The starting design is a nanobody set against a PPC domain-containing protein from the Terrabacteria group.

Target: MEYSTIDGTHYLRVAKGESVPQAIIELCRREHVGAAQITGIGACSEATISTWIAERADFTDHTVNGTLEMVALTGNITRNAEGEPHLHAHAVFSYLDAAGRPALIAGHVKDITIGYTGEIVIRPAGETIGRKWDDAAGIDVWDLPHSTTVDLR

Starting binder: QVQLVETGGGLVQPGGSLRLSCAASGFTSGIFLTGWARQVPGKGLEWVSYIFGNGDIYYQDSVKGRFTISRDNAKSTVYLQMNSLKPEDTAVYYCATKVRVGDYTNLETSWGQGTQVTVSS

Here is the predicted structure of the unmutated complex.
């Protein structure tokens, strides 16, 4: 992987055969990123996404191999309870299915392997955002520093 | 470590009703869902109903309209009201919780001991 920092923004090029999530996490370790916005595009050889399967009460991983366009990657960086960078990202991929028809797959990213190049922008917040359990939402949410709470109801 | 205790199983006639209870104790923070799975004789384990942390509910098609899941957060208890019971509902019913481990799509399951429900003439 190769990257440059310009006016506080990181521009990351992910090389053929490299993992997009792994490259993002490595950059965030080296640059001490505590929170960031992530966007990107690229051409991939493999993508794994997870989907909820209600009958199984579990997530199931789906892997697609071939020539994929990473049409959109969006996500964020936070710090987990261990203080390590954590990527939460969703993406959209286009490809040709087994019948040669155009197809899309989209969802929560588990892994992405670059087939040509990945072009990722990482915009640091300059502070750290953690994760915390929220009883009302029933999931981990952002632990925002200096937060303002507004009741919209 | 979440500990789950089921109560309310038993023998009932077809068309009867039972109410299962699942009391959770120990560390209960971070629960993604709580619900009921059943082990039907001669079949695998199947999910019957569950509540997500945000209150959204799932029902298996075969129980929809007959079973009602509910939650009392003050008591850390989840209930399954089973009405219009059929012989096909005969199973060991397990309470279960799922919590996130690491990535939000990785879930760890904790199981109760199970309670027998028998629907027979």
């Amino acid at each position: 992987m190769e990257y440059s920092t310009i006016d506080g923004t990181h521009y990351l090029r992910v090389a053929k055969g490299e993992s997009v999530p792994q490259a993002i996490i490595e950059l965030c370790r080296r640059e001490h990123v505590g929170a960031a916005q992530i966007t990107g595009i690229g051409a991939c050889s493999e993508a794994t996404i997870s989907t909820w399967i209600a009958e199984r009460a579990d997530f199931t991983d789906h892997t697609v191999n071939g020539t994929l366009e990473m049409v959109a990657l969006t996500g964020n960086i936070t710090r987990n309870a261990e203080g390590e960078p954590h990527l939460h990202a969703h993406a959209v991929f286009s490809y040709l299915d087994a019948a040669g028809r155009p197809a899309l797959i989209a969802g929560h990213v588990k892994d992405i392997t670059i087939g040509y190049t990945g072009e990722i922008v990482i915009r640091p917040a300059g502070e750290t955002i953690g994760r915390k359990w929220d009883d009302a939402a029933g999931i981990d949410v952002w632990d925002l520093p200096h937060s303002t709470t507004v009741d919209l109801r | 470590q979440v500990q789950l205790v089921e109560t309310g199983g038993g023998l009932v006639q077809p068309g009867g009703s039972l109410r299962l209870s699942c009391a959770a104790s120990g560390f209960t923070s971070g629960i993604f869902l709580t619900g009921w799975a059943r082990q039907v004789p001669g079949k695998g384990l199947e999910w019957v109903s569950y509540i997500f942390g945000n209150g959204d509910i799932y029902y298996q098609d075969s129980v929809k309209g007959r079973f009602t899941i509910s939650r009392d957060n003050a008591k850390s208890t989840v209930y399954l009201q089973m009405n219009s019971l059929k012989p096909e509902d005969t199973a060991v019913y397990y309470c279960a919780t799922k919590v996130r481990v690491g990535d939000y799509t990785n879930l760890e399951t904790s199981w109760g001991q199970g309670t027998q429900v028998t629907v027979s003439s």

Both chains are numbered sequentially, without an antibody scheme. Binder residues Phe32, Leu33, Tyr50, Phe52 and Leu107 gather around target Trp52, while the CDR3 loop reaches across target Phe59 to His108 and Lys110. All structures and outcomes here are computed predictions of the interface, not measurements.

Each variant is built on the best design so far, called the reference. Changed residues belong to the binder, and their contact partners to the target.

## Variant 1

The changes are Tyr50 to Ile, Lys98 to Met and Asp103 to Leu. Tyr50 and Lys98 hydrogen-bond to the backbone of Ala54 and Ala57, respectively, and Asp103 engages His108 and Lys110. Predicted affinity is far lower. No reliable pose emerges, though removing three polar anchors together is a plausible cause.

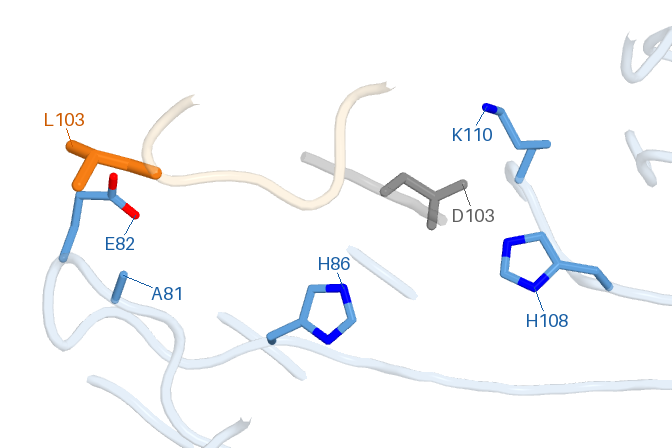
Asp103 to Leu, overlaid on the reference pose near target His108 and Lys110, with the old side chain gray, the new orange and target residues blue. The close-ups each come from a single predicted structure, whose polar contacts are dashed; only those that persist from model to model count as bonds in the text.

## Variant 2

Gly30 to Asp alters a residue grazing Trp133, and Thr105 to Trp one touching Ser50, Phe59, His108 and Lys110. Computed binding goes down. Asp30 finds no lasting partner, Trp105 keeps only Phe59 and His108, and binder Asp103 loses its salt bridge. The bulky indole may displace the loop.

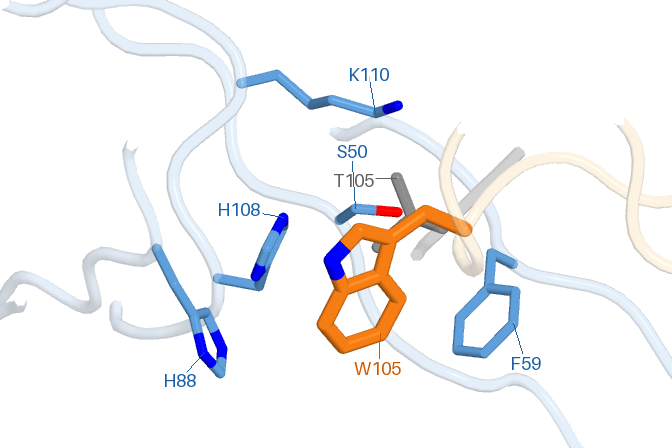
Thr105 to Trp beside target Ser50, Phe59 and His108.

## Variant 3

Lys98 to Arg and Asp103 to Tyr replace the partners of Ala57 and of His108 and Lys110. The pair is expected to hurt binding. Arg98 adds a salt bridge to Asp58 and Tyr103 meets His86 and His108, but Lys110 loses its bonds to binder positions 103 and 105, perhaps outweighing those gains.

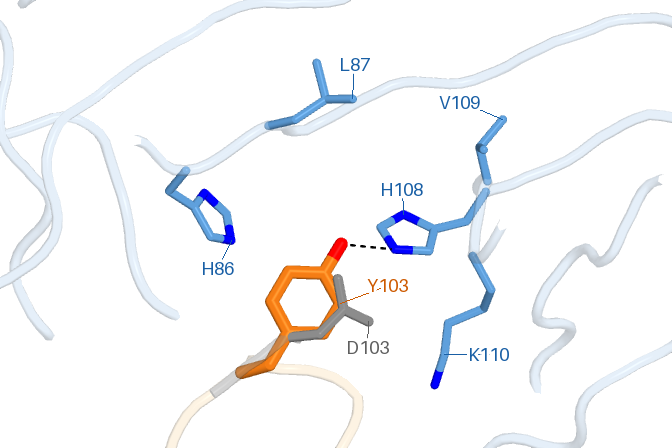
Asp103 to Tyr near target His86, His108 and Lys110.

## Variant 4

Phe32 to Met, Phe52 to Ala and Leu107 to Trp all replace residues lying against target Trp52. Predicted affinity is lower. Met32 only brushes that ring, Ala52 loses contact, and Trp107 retains just Phe59. Uncovering Trp52 probably explains the loss.

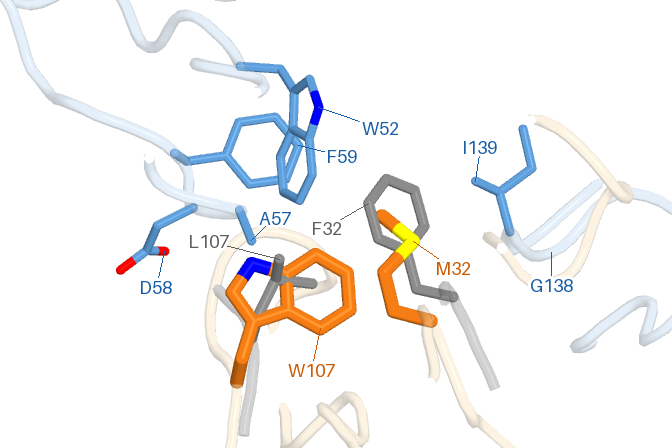
Phe32 to Met and Leu107 to Trp around target Trp52 and Phe59.

## Variant 5

This variant combines Tyr58 to Trp with Thr105 to Leu. Tyr58 rests on Ala54, while Thr105 touches Ser50, Phe59 and His108 and hydrogen-bonds to Lys110. Computed binding goes up, making this the reference. Trp58 spans Ala54 and Glu55, and Leu105 lies against Phe59 and His108. Added nonpolar contact from either change may offset the loss of several bonds to Lys110.

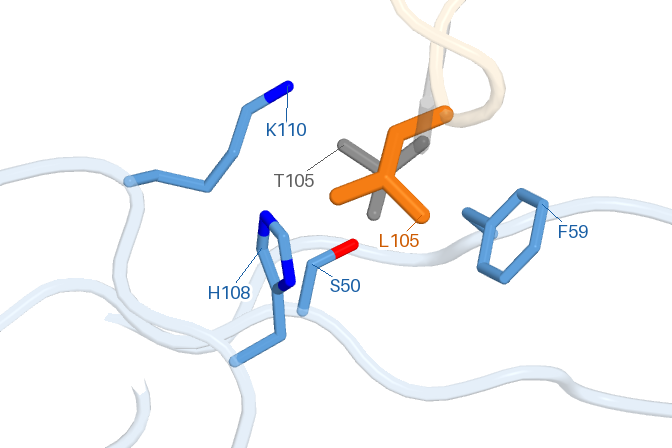
Thr105 to Leu beside target Phe59 and His108.

## Variant 6

Here the changes are Leu33 to His, Tyr50 to Phe and Asp103 to Phe. Leu33 and Tyr50 flank Trp52, while Asp103 now only skims His86 and His108. Predicted affinity is much lower. The pose is too uncertain to explain why, although polar histidine may suit Trp52 less well than leucine.

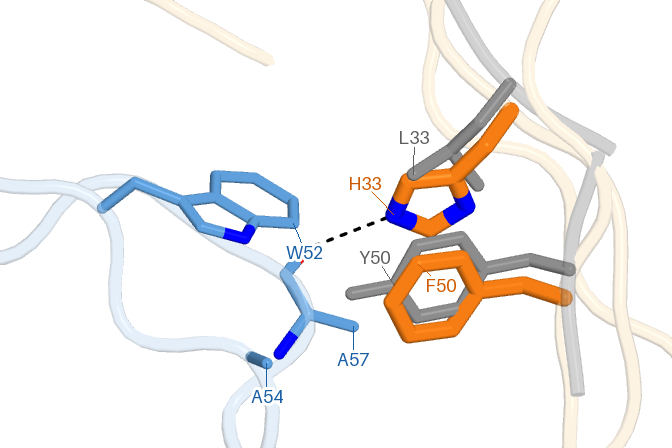
Tyr50 to Phe and Leu33 to His near target Trp52, Ala54 and Ala57.

## Variant 7

Leu33 to Val and Tyr50 to Asp alter the same neighbours of Trp52, and Gly102 to Asn replaces a residue grazing Asp140. Computed binding goes down sharply. No dependable placement results. Shorter side chains, one of them charged, would probably cover Trp52 poorly.

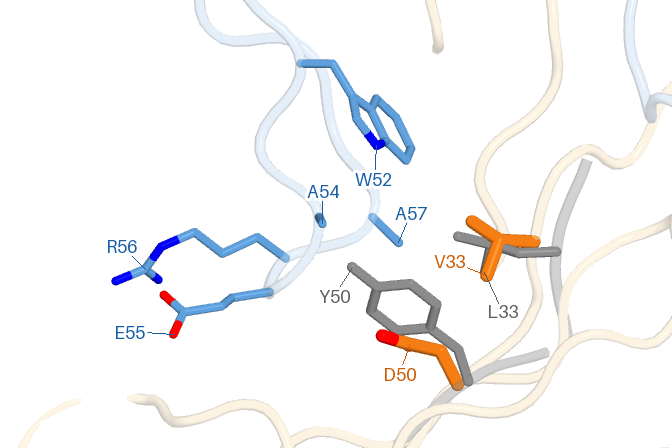
Tyr50 to Asp and Leu33 to Val near target Trp52, Ala54 and Ala57.

## Variant 8

Gly30 to Arg, Ile31 to Val and Tyr104 to Asp come together. Gly30 and Ile31 lightly touch Trp133, whereas Tyr104 contacts Phe59 and His108. Predicted affinity is higher, and all three changes carry forward.

Arg30 lies along Trp133 and takes over a salt bridge to Asp140 from binder Arg100. Val31 stays peripheral, Asp104 pairs with Lys110, and binder Asp103 gains hydrogen bonds to Asn80 and His86. Matching charges at either site may contribute.

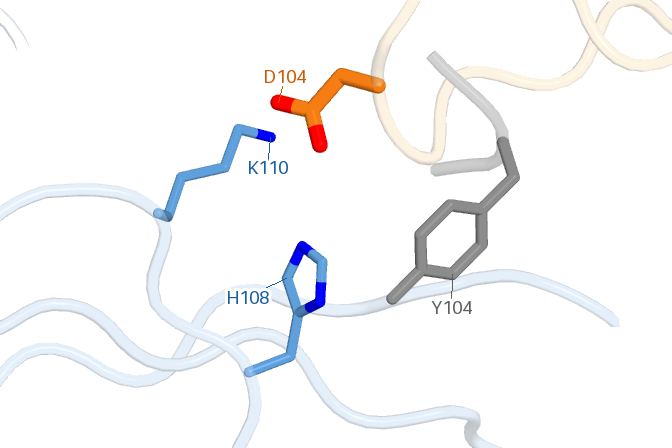
Tyr104 to Asp near target His108 and Lys110, with the old binder overlaid on the new pose.

## Variant 9

Val31 to Trp enlarges a residue skimming Trp133 and Gly138, and Trp58 to Met removes the ring over Ala54 and Glu55. These changes are expected to hurt binding. Trp31 adds no firm contact and Met58 merely brushes Ala54, suggesting that this target helix favors a broad aromatic face.

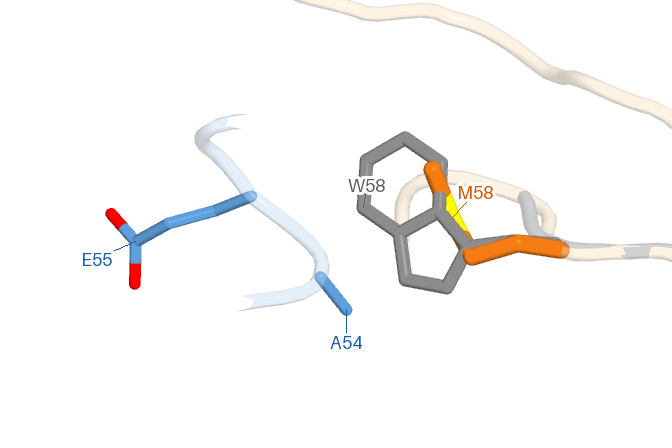
Trp58 to Met beside target Ala54 and Glu55.

## Variant 10

The only change is Arg100 to Phe, at a residue resting on Trp133. Computed binding goes up, and the variant becomes the reference. Phe100 touches both Phe59 and Trp133, while binder Asp104 trades its salt bridge with Lys110 for a backbone hydrogen bond. A nonpolar ring likely fits these aromatic neighbours better than an arginine that no longer pairs with Asp140.

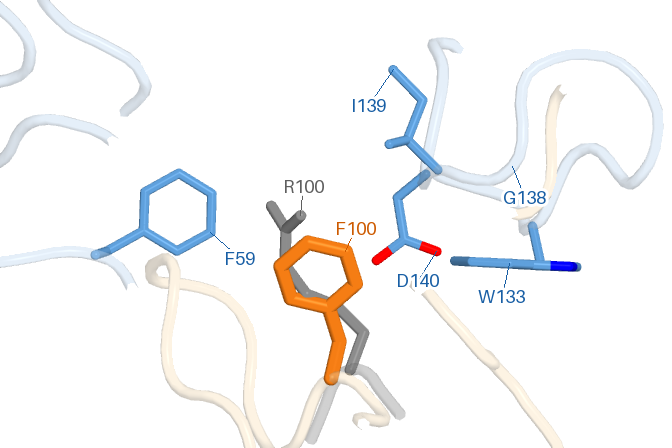
Arg100 to Phe among target Phe59, Trp133 and Asp140.

## Variant 11

Phe32 to Val shrinks a residue contacting Trp52, Phe59 and Ile139, and Asn54 to Tyr enlarges one beside Ala137. Predicted affinity is lower. Tyr54 still meets Ala137, but Val32 holds none of the old partners, which is the likelier cause.

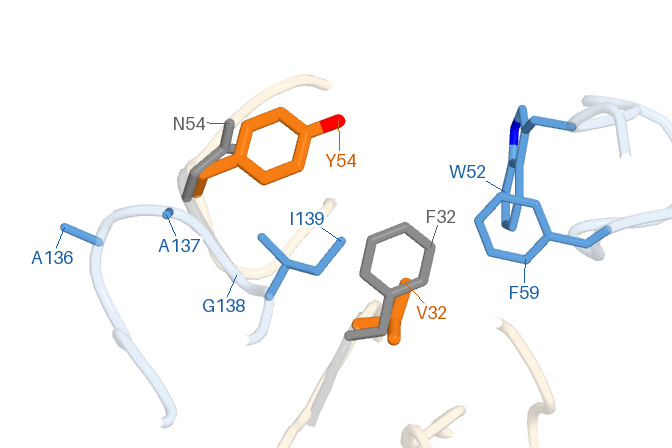
Asn54 to Tyr and Phe32 to Val near target Trp52, Phe59, Ala137 and Ile139.

## Variant 12

Val31 to Ala trims a marginal neighbour of Trp133, and Leu107 to Ile reshapes a residue against Trp52 and Phe59. Computed binding goes down. Ala31 remains marginal, Ile107 loses Trp52, and binder Phe100 loses Trp133. Branching nearer the backbone may spoil the fit at 107.

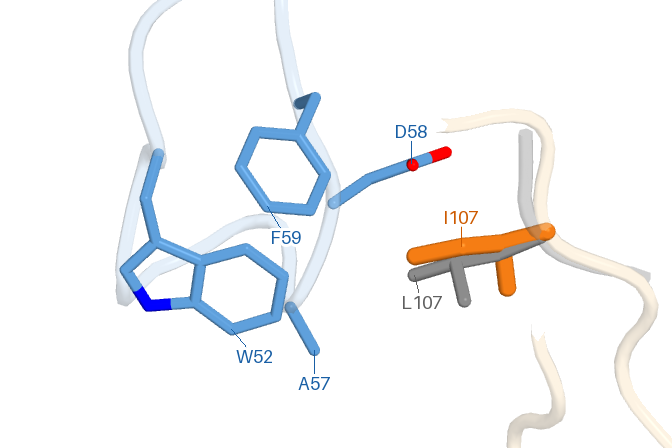
Leu107 to Ile beside target Trp52 and Phe59.

## Variant 13

The changes are Asn54 to Arg, Asp104 to Lys and Asn106 to Asp. Asn54 touches Ala137, Asp104 bonds to His108 and Lys110, and Asn106 also bonds to Lys110. The combination is expected to hurt binding greatly. Arg54 keeps Ala137 and Asp106 forms a salt bridge with Lys110, but Lys104 disengages, plausibly repelled by that same target lysine.

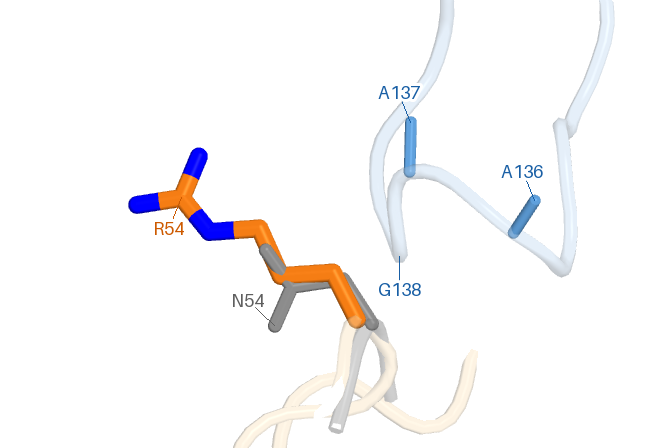
Asn54 to Arg beside target Ala136, Ala137 and Gly138.

## Variant 14

Asn54 to Tyr accompanies Asp103 to Gln and Leu105 to Tyr. Asn54 meets Ala137, Asp103 bonds to Asn80 and His86, and Leu105 covers Phe59 and His108. Predicted affinity is far lower. Gln103 loses the Asn80 bond, yet the other contacts persist and Tyr54 adds a backbone hydrogen bond to Ala137. The contacts do not explain so large a drop.

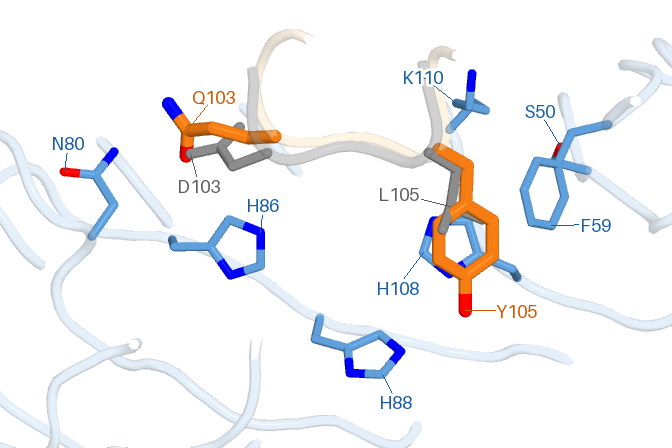
Leu105 to Tyr and Asp103 to Gln near target Phe59, Asn80, His86 and His108.

## Variant 15

Asn54 to Ser shortens the neighbour of Ala137, and Asp104 to Glu lengthens the partner of His108 and Lys110. Computed binding goes down. Ser54 only grazes the target loop, and Glu104 keeps just its backbone bond to Lys110. With charge unchanged, side-chain length probably matters at one or both sites.

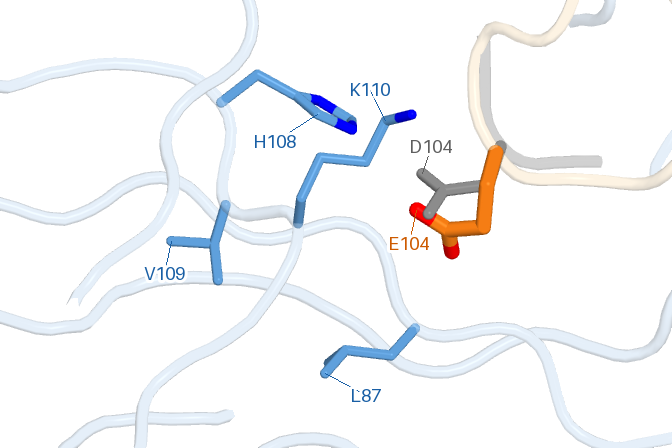
Asp104 to Glu near target His108 and Lys110.

## Variant 16

Tyr50 to Phe, made alone, removes the hydroxyl that bonds to the Ala54 backbone. Predicted affinity is about the same, and the reference stands. Phe50 lies against Trp52, Ala54 and Ala57, so the ring appears to matter more than the hydrogen bond. The loss in variant 6 therefore probably arises from its other changes or their combination.

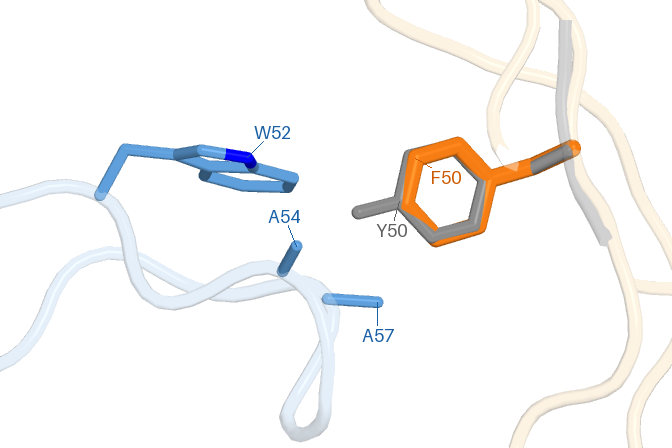
Tyr50 to Phe beside target Trp52, Ala54 and Ala57.

## What the target favors

The best design is variant 10, with far higher predicted affinity than the start and a confidently modelled interface. It carries Gly30 to Arg, Ile31 to Val, Tyr58 to Trp, Arg100 to Phe, Tyr104 to Asp and Thr105 to Leu.

Final binder: QVQLVETGGGLVQPGGSLRLSCAASGFTSRVFLTGWARQVPGKGLEWVSYIFGNGDIWYQDSVKGRFTISRDNAKSTVYLQMNSLKPEDTAVYYCATKVFVGDDLNLETSWGQGTQVTVSS

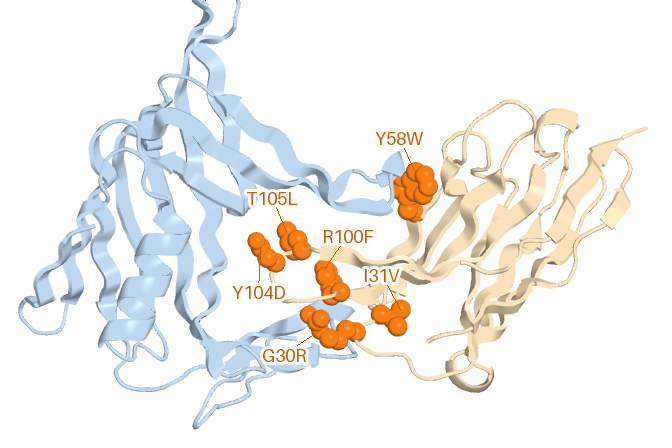
The final complex, with the target pale blue, the binder pale orange and side chains that differ from the start as orange spheres.

The predictions favor a close nonpolar cover over target Trp52, Phe59 and Trp133, supplied by binder Phe32, Leu33, Phe52, Phe100, Leu105, Leu107 and either Tyr or Phe at 50. Binder Trp47, Trp58 and Lys98 hold the adjoining stretch from target Ala54 to Ala57.

Around that core, they favor matched polar partners: binder Arg30 for target Asp140, Asp103 for Asn80 and His86, and Asp104 for His108 and Lys110. Only Phe100 shows its benefit in isolation, so the other gains belong to groups of changes.

The changes to avoid, judging from combinations with lower predicted affinity, are those that uncover target Trp52, remove the rings at binder positions 32, 50 or 58, replace Asp103, lengthen Asp104 or reverse its charge, or put a large aromatic side chain at 105.